Scientist: A phenylalanine juts from a helix at the binding site of our target, a bacterial NADPH-dependent FMN reductase-like domain-containing protein.

The target sequence is: MKLSIINGSPRGASGNTEKLLEHFINGFSETAGNSTEKFYLIKERPDFEKLKGVFLDAEILMIAFPLYVDAMPGSVKEFFESLEPLKNKRPDLRLMFVIQNGFPETYHNRFVERYCEKLAKRLGCIYEGSICKGGCEGLTVQPPQLVEKVFSGFHNVGKSFGETGKLSPEVLSKLARPEHLTPENMKLVIPMVNNFLWDGLLNKNGAMDKKFDKPFE

The starting design, a 71-residue minibinder, is: MSELLRRARRIVNIGREKFPDNPHVQKQINLLADAAAAYADDDDDEETEYVLIIGIYLAERVLQRYGANDF

In silico complex, binder last:
């Protein structure tokens, strides 16, 4: 199988999406006769002519991107909108997606997953599925054990797809864990993330002095 | 296993020593300490391990925002 890949990250080759794709590709390429080609969406703005050519020619097209506050990057949305004139021109194209999120629970990805499924169907393409994973923030600075689990997960999905030609619901579900957390774990994780985001928001906006004044909670 | 707990303890200790009056740091490391306690009670639970790893990551980044970088 030949797999065409568009990395939709605004960070291109230097972001977490690229690292996840490298592990997927390594797994996919373990099966003899599989090959990949990869493109970077940010390099093709604003008209996307090369990527539209890939859409018209590919056997299988993967579009991978991060979520920012549970939404796709604006450039990815622009690219998807640019495909509207190509509606029904590729009834044989297999579309698949990689949707990665910094937030711990993968359920945050599922709104965008449904959007991608509807998009593939509206364009008249074959929806192959979506690879969803939360907890992808800071992969370069996390403890090696966590990073290795994420990378091994993408490698395993790539290998499974390369061998079978299908995105197994069981393999995707295992990668996506945790989808949700128990109430006990939610009592820890929600405040962890909220306090981290709140502190980050205050520093980004310059609203908080580093002297640790407490203007809120 | 013990490596995760050792790292969590180091981060909590740095936060208490260097930033005792910072409510955001104290909240973050207290949640990390609770995650470490839960992991120590049930280290076979994949979710509890995942929560501890996330807790370590987020606490490290909060400490780094305030100038700590040697943990």
């Amino acid at each position: 199988m030949k797999l065409s890949i568009i990395n939709g990250s605004p960070r291109g080759a230097s972001g977490n999406t690229e690292k996840l794709l490298e592990h997927f590709i390594n797994g996919f390429s373990e099966t003899a006769g599989n090959s990949t080609e990869k493109f970077y969406l940010i390099k093709e703005r604003p008209d996307f002519e090369k990527l539209k050519g890939v859409f018209l020619d590919a056997e299988i097209l993967m579009i991978a991107f991060p979520l920012y506050v549970d939404a796709m990057p604006g450039s990815v949305k622009e690219f998807f909108e640019s495909l509207e004139p190509l509606k029904n021109k590729r009834p044989d194209l297999r579309l698949m997606f990689v949707i990665q999120n910094g937030f711990p629970e993968t359920y945050h990805n599922r709104f965008v997953e449904r959007y991608c499924e509807k998009l593939a169907k509206r364009l008249g393409c074959i929806y192959e599925g979506s690879i969803c994973k939360g907890g992808c923030e800071g992969l370069t600075v996390q403890p090696p054990q966590l990073v290795e689990k994420v990378f091994s997960g993408f490698h395993n999905v790539g290998k499974s797809f390369g061998e079978t030609g299908k995105l197994s619901p069981e393999v995707l579900s295992k990668l996506a864990r945790p989808e949700h957390l128990t109430p006990e774990n939610m009592k820890l994780v929600i405040p962890m993330v909220n306090n981290f985001l709140w502190d980050g928001l205050l520093n980004k906006n310059g609203a908080m002095d580093k002297k640790f004044d407490k203007p809120f909670e | 296993m013990s490596e995760l707990l050792r790292r969590a303890r180091r981060i909590v200790n740095i936060g208490r020593e260097k930033f005792p009056d910072n409510p955001h740091v104290q909240k973050q490391i207290n949640l990390l300490a609770d995650a470490a306690a839960a992991y120590a009670d049930d280290d076979d639970d994949e979710e509890t391990e995942y929560v501890l790893i996330i807790g370590i990551y987020l606490a490290e980044r909060v400490l780094q925002r305030y100038g700590a970088n040697d943990f």

How do they fit together?

Colleague: All the structures and binding outcomes here are computed, with no measurements behind them. That phenylalanine is the target's F196, and it meets L58, R61, V62 and R65 on the binder's third helix. Earlier turns of that helix reach the target's L146, K149 and N185, while the binder's second helix lies against target M192 and N195. This design is the current lead until a candidate displaces it.

Scientist: What happens with the binder changes K27F, A35V and E60D?

Colleague: They are predicted to be neutral, so the lead stays. On the second helix, F27 keeps the contact with target N195 and adds P191, while V35 settles against target L188 and M192, which alanine only grazes. Position 60 makes no lasting contact either way. Binder H24 loses target W198, and binder V51 trades L188 for M192, so gains and losses may cancel.

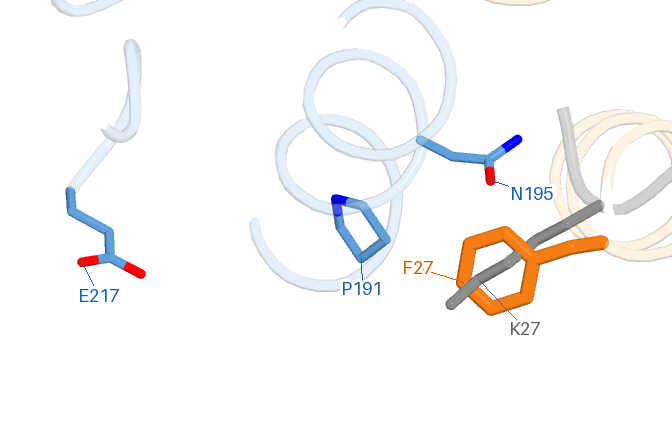
K27F is shown near target P191, N195 and E217, with the old side chain gray, the new one orange and target residues blue. These views use one predicted model apiece and draw its polar contacts as dashes; the text follows the consensus of the predictions, so the two can differ.

Scientist: And A35W with E60D?

Colleague: That candidate is predicted to bind far worse. It has no reliable placement on the target, so its contacts are unknown. Since E60D also appears in the neutral candidate, suspicion falls on tryptophan: the space beside target L188 and M192 seems to admit valine but not a bulky double ring.

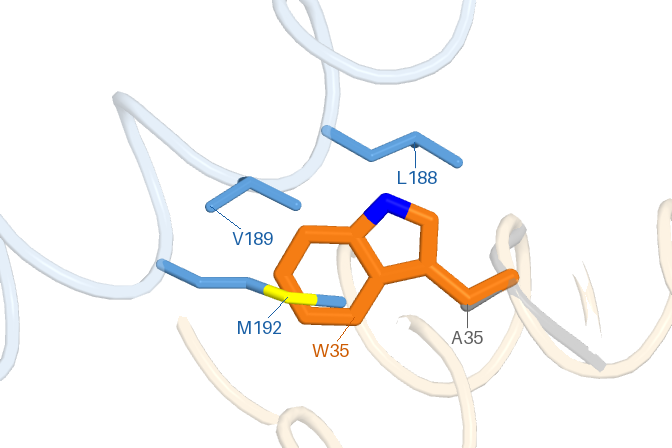
A35W is laid onto the earlier design's pose, beside target L188, V189 and M192.

Scientist: How about K27R, R65Q and Y66F together?

Colleague: Predicted binding is about the same, and they are not kept. R27 hydrogen-bonds to target N195. At the end of the third helix, R65's salt bridge and Y66's hydrogen bond to target D199 disappear, along with R65's hold on F196. Either the new bond compensates, or those polar contacts add little in competition with water.

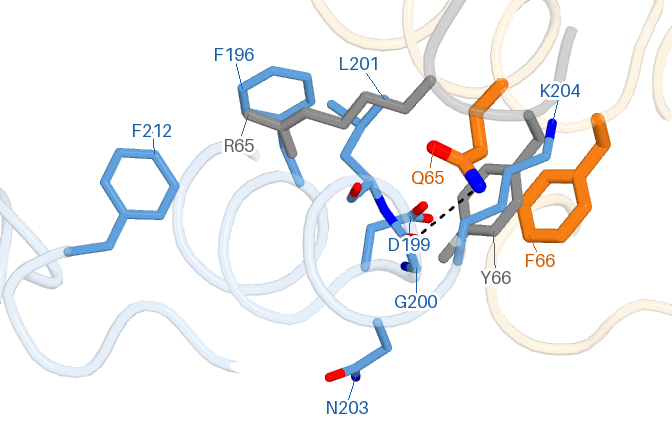
R65Q and Y66F appear with target residues including F196, D199 and G200.

Scientist: What does E46D do alone?

Colleague: It is predicted to be neutral, leaving the lead as it is. Here, early in the third helix, neither the longer nor the shorter acid makes a consistent contact with the target.

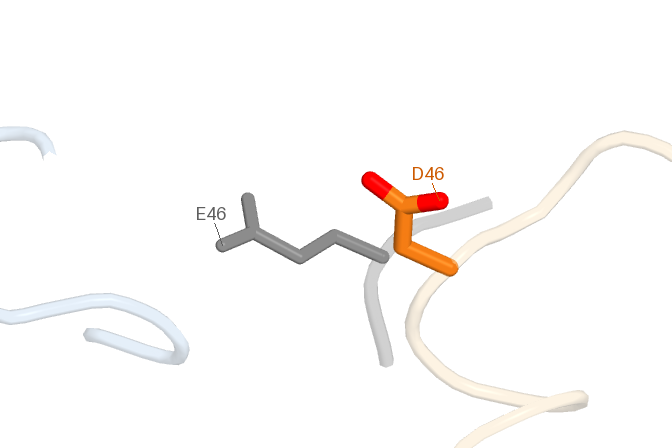
E46D is shown with no target residue close enough to draw.

Scientist: And Y66N?

Colleague: Little change in binding is predicted, and it is not adopted. Asparagine still hydrogen-bonds to target D199, though it lacks the ring's close fit against that residue. The ring therefore seems dispensable.

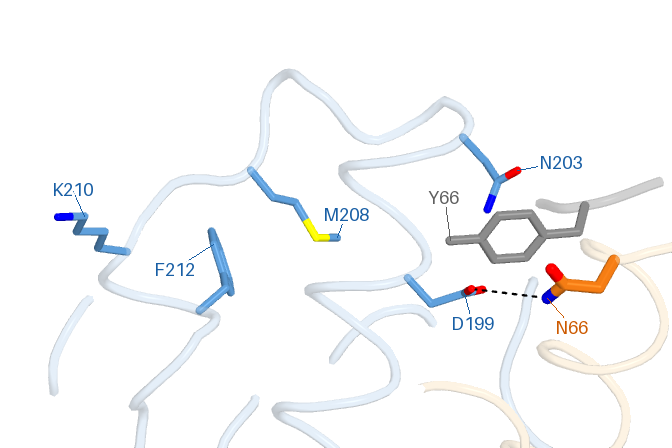
Y66N is shown near target D199, N203 and F212.

Scientist: What about D21S, H24V and Q28D?

Colleague: These are predicted to weaken binding, and no dependable bound structure emerges. In the lead, loop residue D21 has no stable target contact, H24 lies against target W198, and Q28 hydrogen-bonds to target N195 and the M192 backbone. Aspartate is shorter, charged and unable to donate hydrogen bonds as glutamine does. That may hurt, but the three changes cannot be separated.

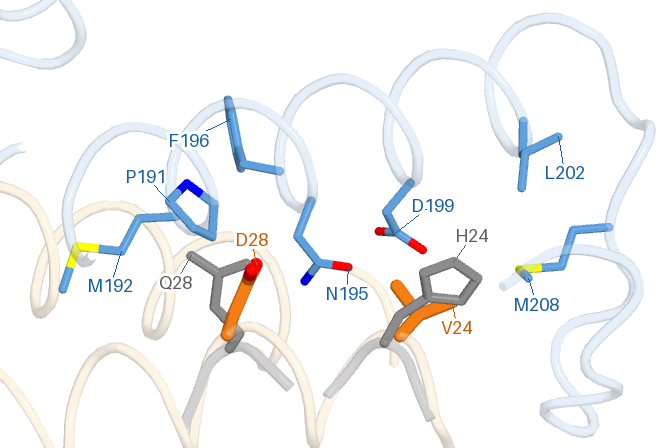
H24V and Q28D are laid onto the earlier design's pose, near target M192, N195 and F196.

Scientist: Suppose the only change is K27Q.

Colleague: The prediction is neutral, so lysine stays. Glutamine rests against target N195 just as lysine does, suggesting that this contact needs no positive charge. Binder H24 loses target W198 at no evident cost.

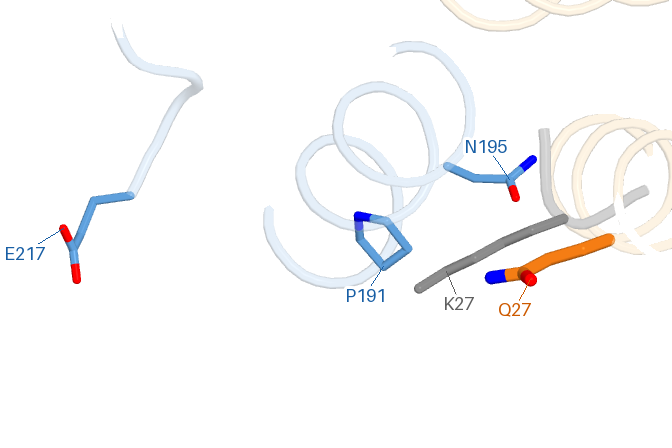
K27Q is shown beside target P191, N195 and E217.

Scientist: And K27M?

Colleague: It is predicted to bind about as well as the lead, which stands. Methionine also leans on target N195, so this spot seems to accept charged, polar and nonpolar side chains alike.

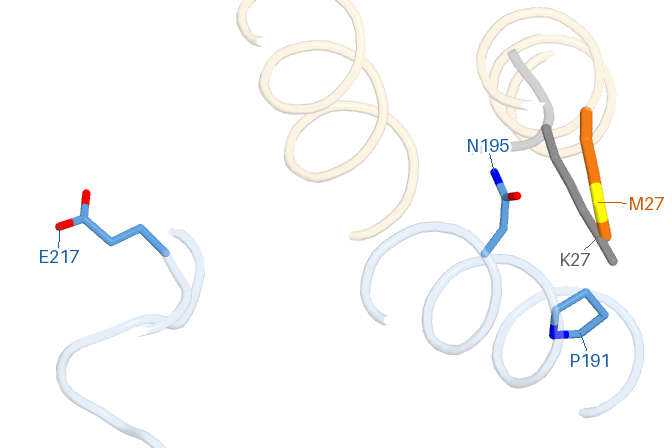
K27M appears with target P191, N195 and E217.

Scientist: What comes of I53L with L58Q?

Colleague: The pair is predicted to be deleterious. Both sit on the third helix, where L53 preserves the contact with target L146. L58 nestles among target M192, V193 and F196, whereas Q58 retains only F196. A polar amide in that greasy patch is the likelier cause, although neither change is tried alone.

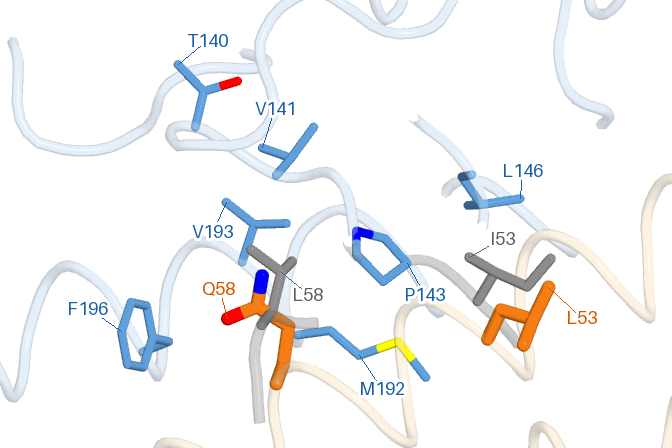
L58Q and I53L are shown with target residues including L146, M192, V193 and F196.

Scientist: How does E46D fare alongside E49Y?

Colleague: Together they are predicted to strengthen binding, and this candidate becomes the current lead. E49's salt bridge to target K149 passes to D46. Y49 lies along K149 and hydrogen-bonds to the target backbone at L146 and K149. The first helix joins in, with L4 and R7 touching target L146 as binder Y50 leaves it. Since E46D alone is neutral, the tyrosine appears necessary for the gain, perhaps helped by aspartate taking over the charge pairing.

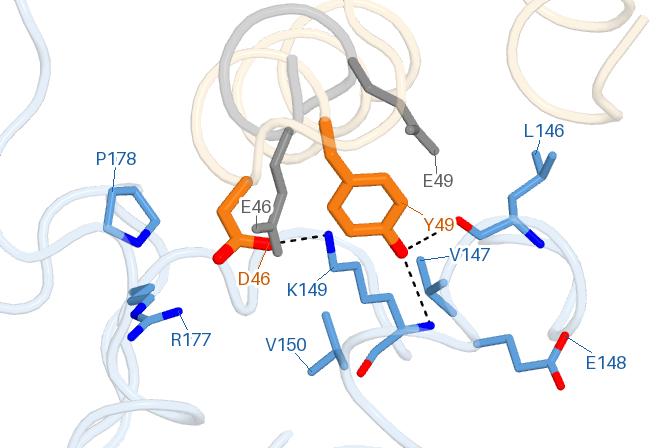
E49Y and E46D are shown near target L146, K149 and R177.

Scientist: From that lead, what does Q28L do?

Colleague: It is predicted to be beneficial and is carried forward. Glutamine's hydrogen bonds to target N195 and the M192 backbone give way to nonpolar contact with M192. An amide must shed water to make such bonds, so covering the methionine with leucine may be the better bargain.

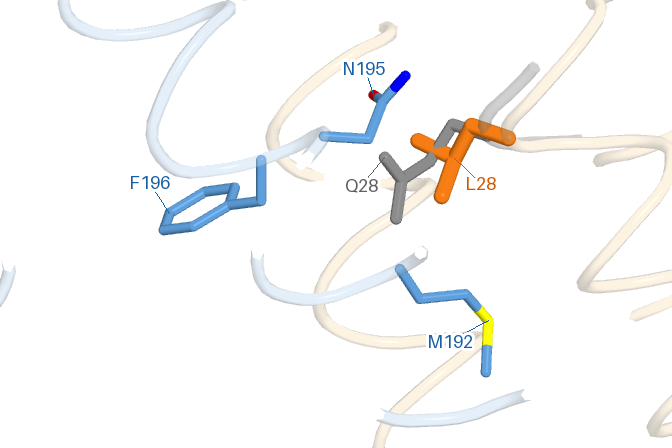
Q28L is shown beside target M192, N195 and F196.

Scientist: What about E3L with Y49F?

Colleague: Binding is predicted to be far worse, with no trustworthy arrangement of the complex. In the lead, first-helix E3 touches target L146, and Y49 hydrogen-bonds to that residue's backbone. Phenylalanine lacks tyrosine's hydroxyl, which plausibly explains the loss, but E3L may share the blame.

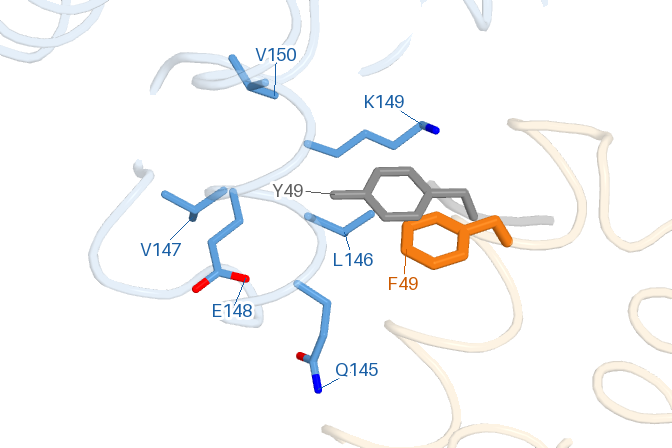
Y49F appears alongside target Q145 through V150.

Scientist: And L4H with E60Q?

Colleague: They are predicted to weaken binding greatly, and the binder's position becomes uncertain. The lead's L4 makes a hydrophobic contact with target L146, while E60 only brushes target Q142. A more polar histidine may spoil the leucine pairing, though an effect of removing the charge at 60 cannot be excluded.

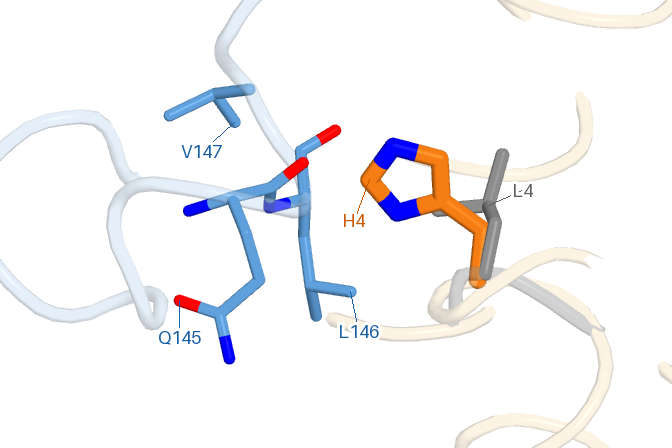
L4H is laid onto the earlier design's pose, near target Q145, L146 and V147.

Scientist: How do D46I, I56H and V62W turn out?

Colleague: This set is predicted to be strongly deleterious. I46 still touches target R177 but cannot form the salt bridge to K149. W62, despite its size, only skims target F196 and D199, where valine fits closely. Position 56 stays marginal to target Q142 and L146. The lost charge pair and the poorer fit could both contribute.

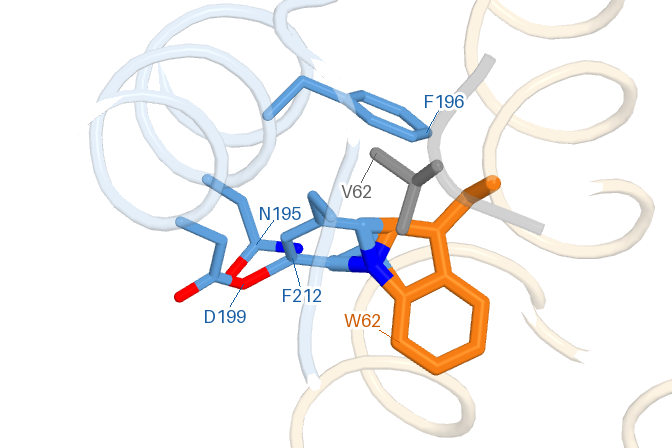
V62W is shown with target N195, F196, D199 and F212.

Scientist: What happens with V51M and R65Q?

Colleague: The candidate is predicted to bind much worse. V51 sits among target L181, N185, L188 and V189, and the longer methionine loses both leucines. Q65 gives up the salt bridge to target D199 and the hydrogen bond to the F196 backbone, and binder Y66 loses its bond to D199 too. The earlier tolerance of R65Q points toward V51M, but that involves a different lead and different companions.

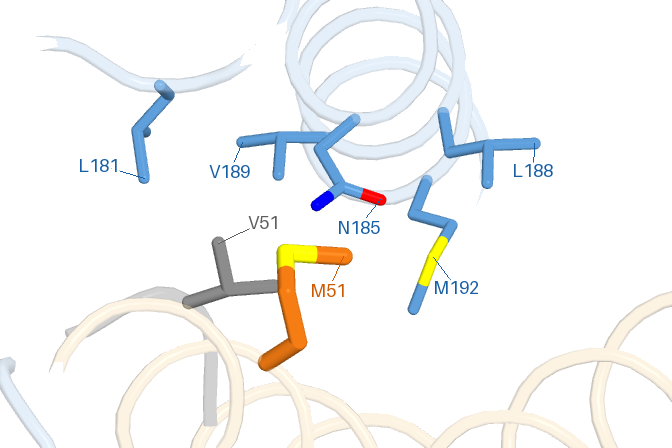
V51M is shown among target L181, N185, L188, V189 and M192.

Scientist: What does K27Q do on the current lead?

Colleague: It is predicted to be neutral here too, and is not kept. Lysine now hardly reaches target N195, whereas Q27 meets F196. Binder L28 shifts from target M192 to F196, and binder H24 loses its backbone hydrogen bond to N195. The contacts seem to rearrange without net benefit.

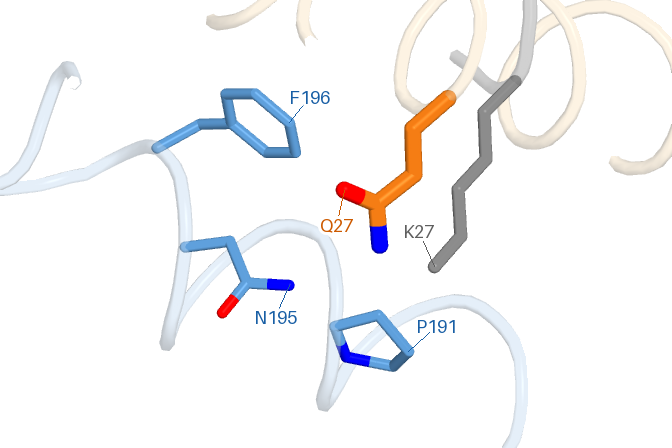
K27Q appears beside target P191, N195 and F196.

Scientist: And Q26M, K27Q and A68V together?

Colleague: That combination is predicted to bind better and becomes the current lead. Q27 and L28 again meet target F196, now joined by H24, which also hydrogen-bonds to target D199. Neither position 26 in the second helix nor loop position 68 has a persistent target contact, before or after. K27Q alone is neutral, so one or both seem to matter, perhaps by adjusting how the helices sit. Direct contacts do not explain their role.

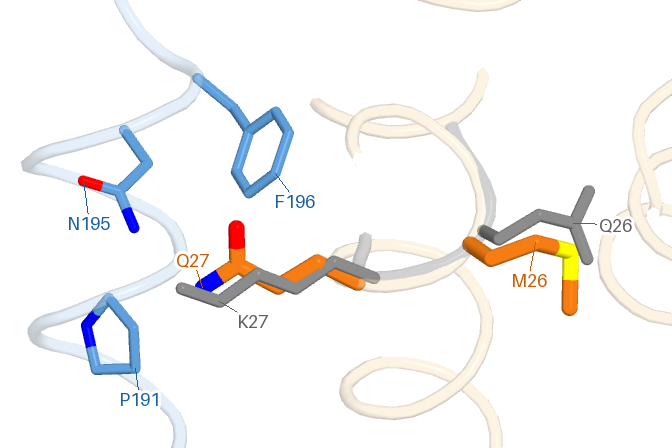
K27Q and Q26M are shown near target P191, N195 and F196.

Scientist: What about Y50L with Y57M?

Colleague: A large weakening of binding is predicted, so both tyrosines stay. Y50 hydrogen-bonds to target K133 and fits against G135, V150 and P178. Leucine picks up P104 but loses K133 and V150. Y57 spreads over target E137, G138, V141 and Q142, while methionine reaches only E137. Broad rings probably cover this loop-rich surface better, though the cost of each change is unresolved.

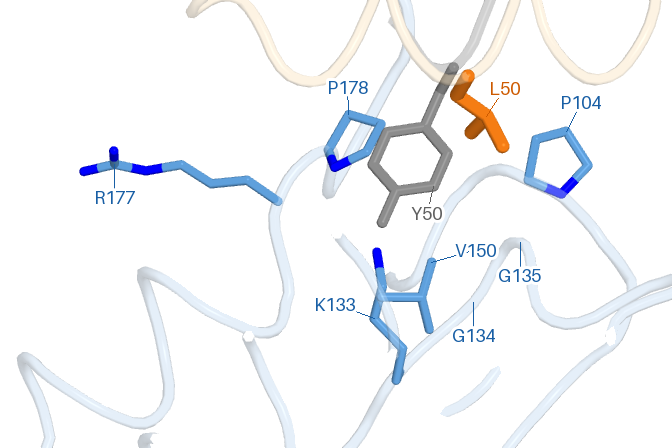
Y50L is shown with target residues including P104, K133, G135, V150 and P178.

Scientist: Which design is best overall?

Colleague: The one carrying Q26M, K27Q, Q28L, E46D, E49Y and A68V, which is predicted to bind far better than the start.

Its sequence is: MSELLRRARRIVNIGREKFPDNPHVMQLINLLADAAAAYADDDDDDETYYVLIIGIYLAERVLQRYGVNDF

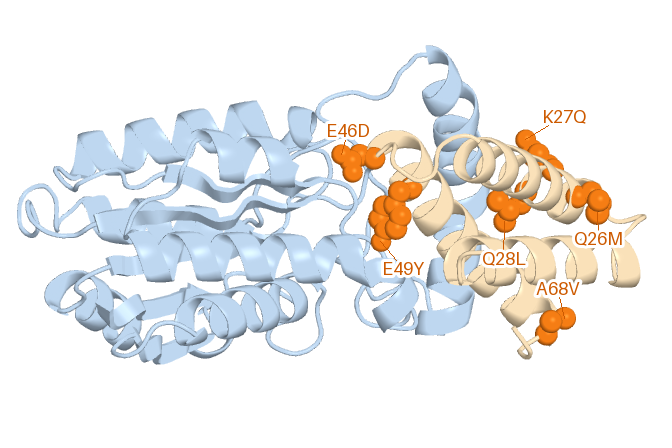
The whole final complex shows the target in pale blue, the binder in pale orange and the side chains that differ from the start as orange spheres.

Scientist: So what does this target want from a binder?

Colleague: The predictions favor a long helix that carries most of the interface. At one end they favor an acid at binder position 46 to pair with target K149, and a tyrosine at 49 that reaches the target backbone, with binder L4 and R7 covering target L146. Tyrosines at 50 and 57 suit the target surface around K133 and E137. Hydrophobic side chains of modest size suit the rest: valine at 51 by target L188 and V189, leucine at 58 by M192, and valine at 62 by F196. The second helix also gathers around F196, with leucine preferred to glutamine at 28. Binder positions 27 and 66 appear forgiving.

The predictions argue against extra bulk at 35, 51 and 62, polar replacements for the leucines at 4 and 58, and removing the acid at 46, the hydroxyl at 49 or the rings at 50 and 57. Each of those warnings comes from candidates with several changes, so the blame on any single position remains an inference.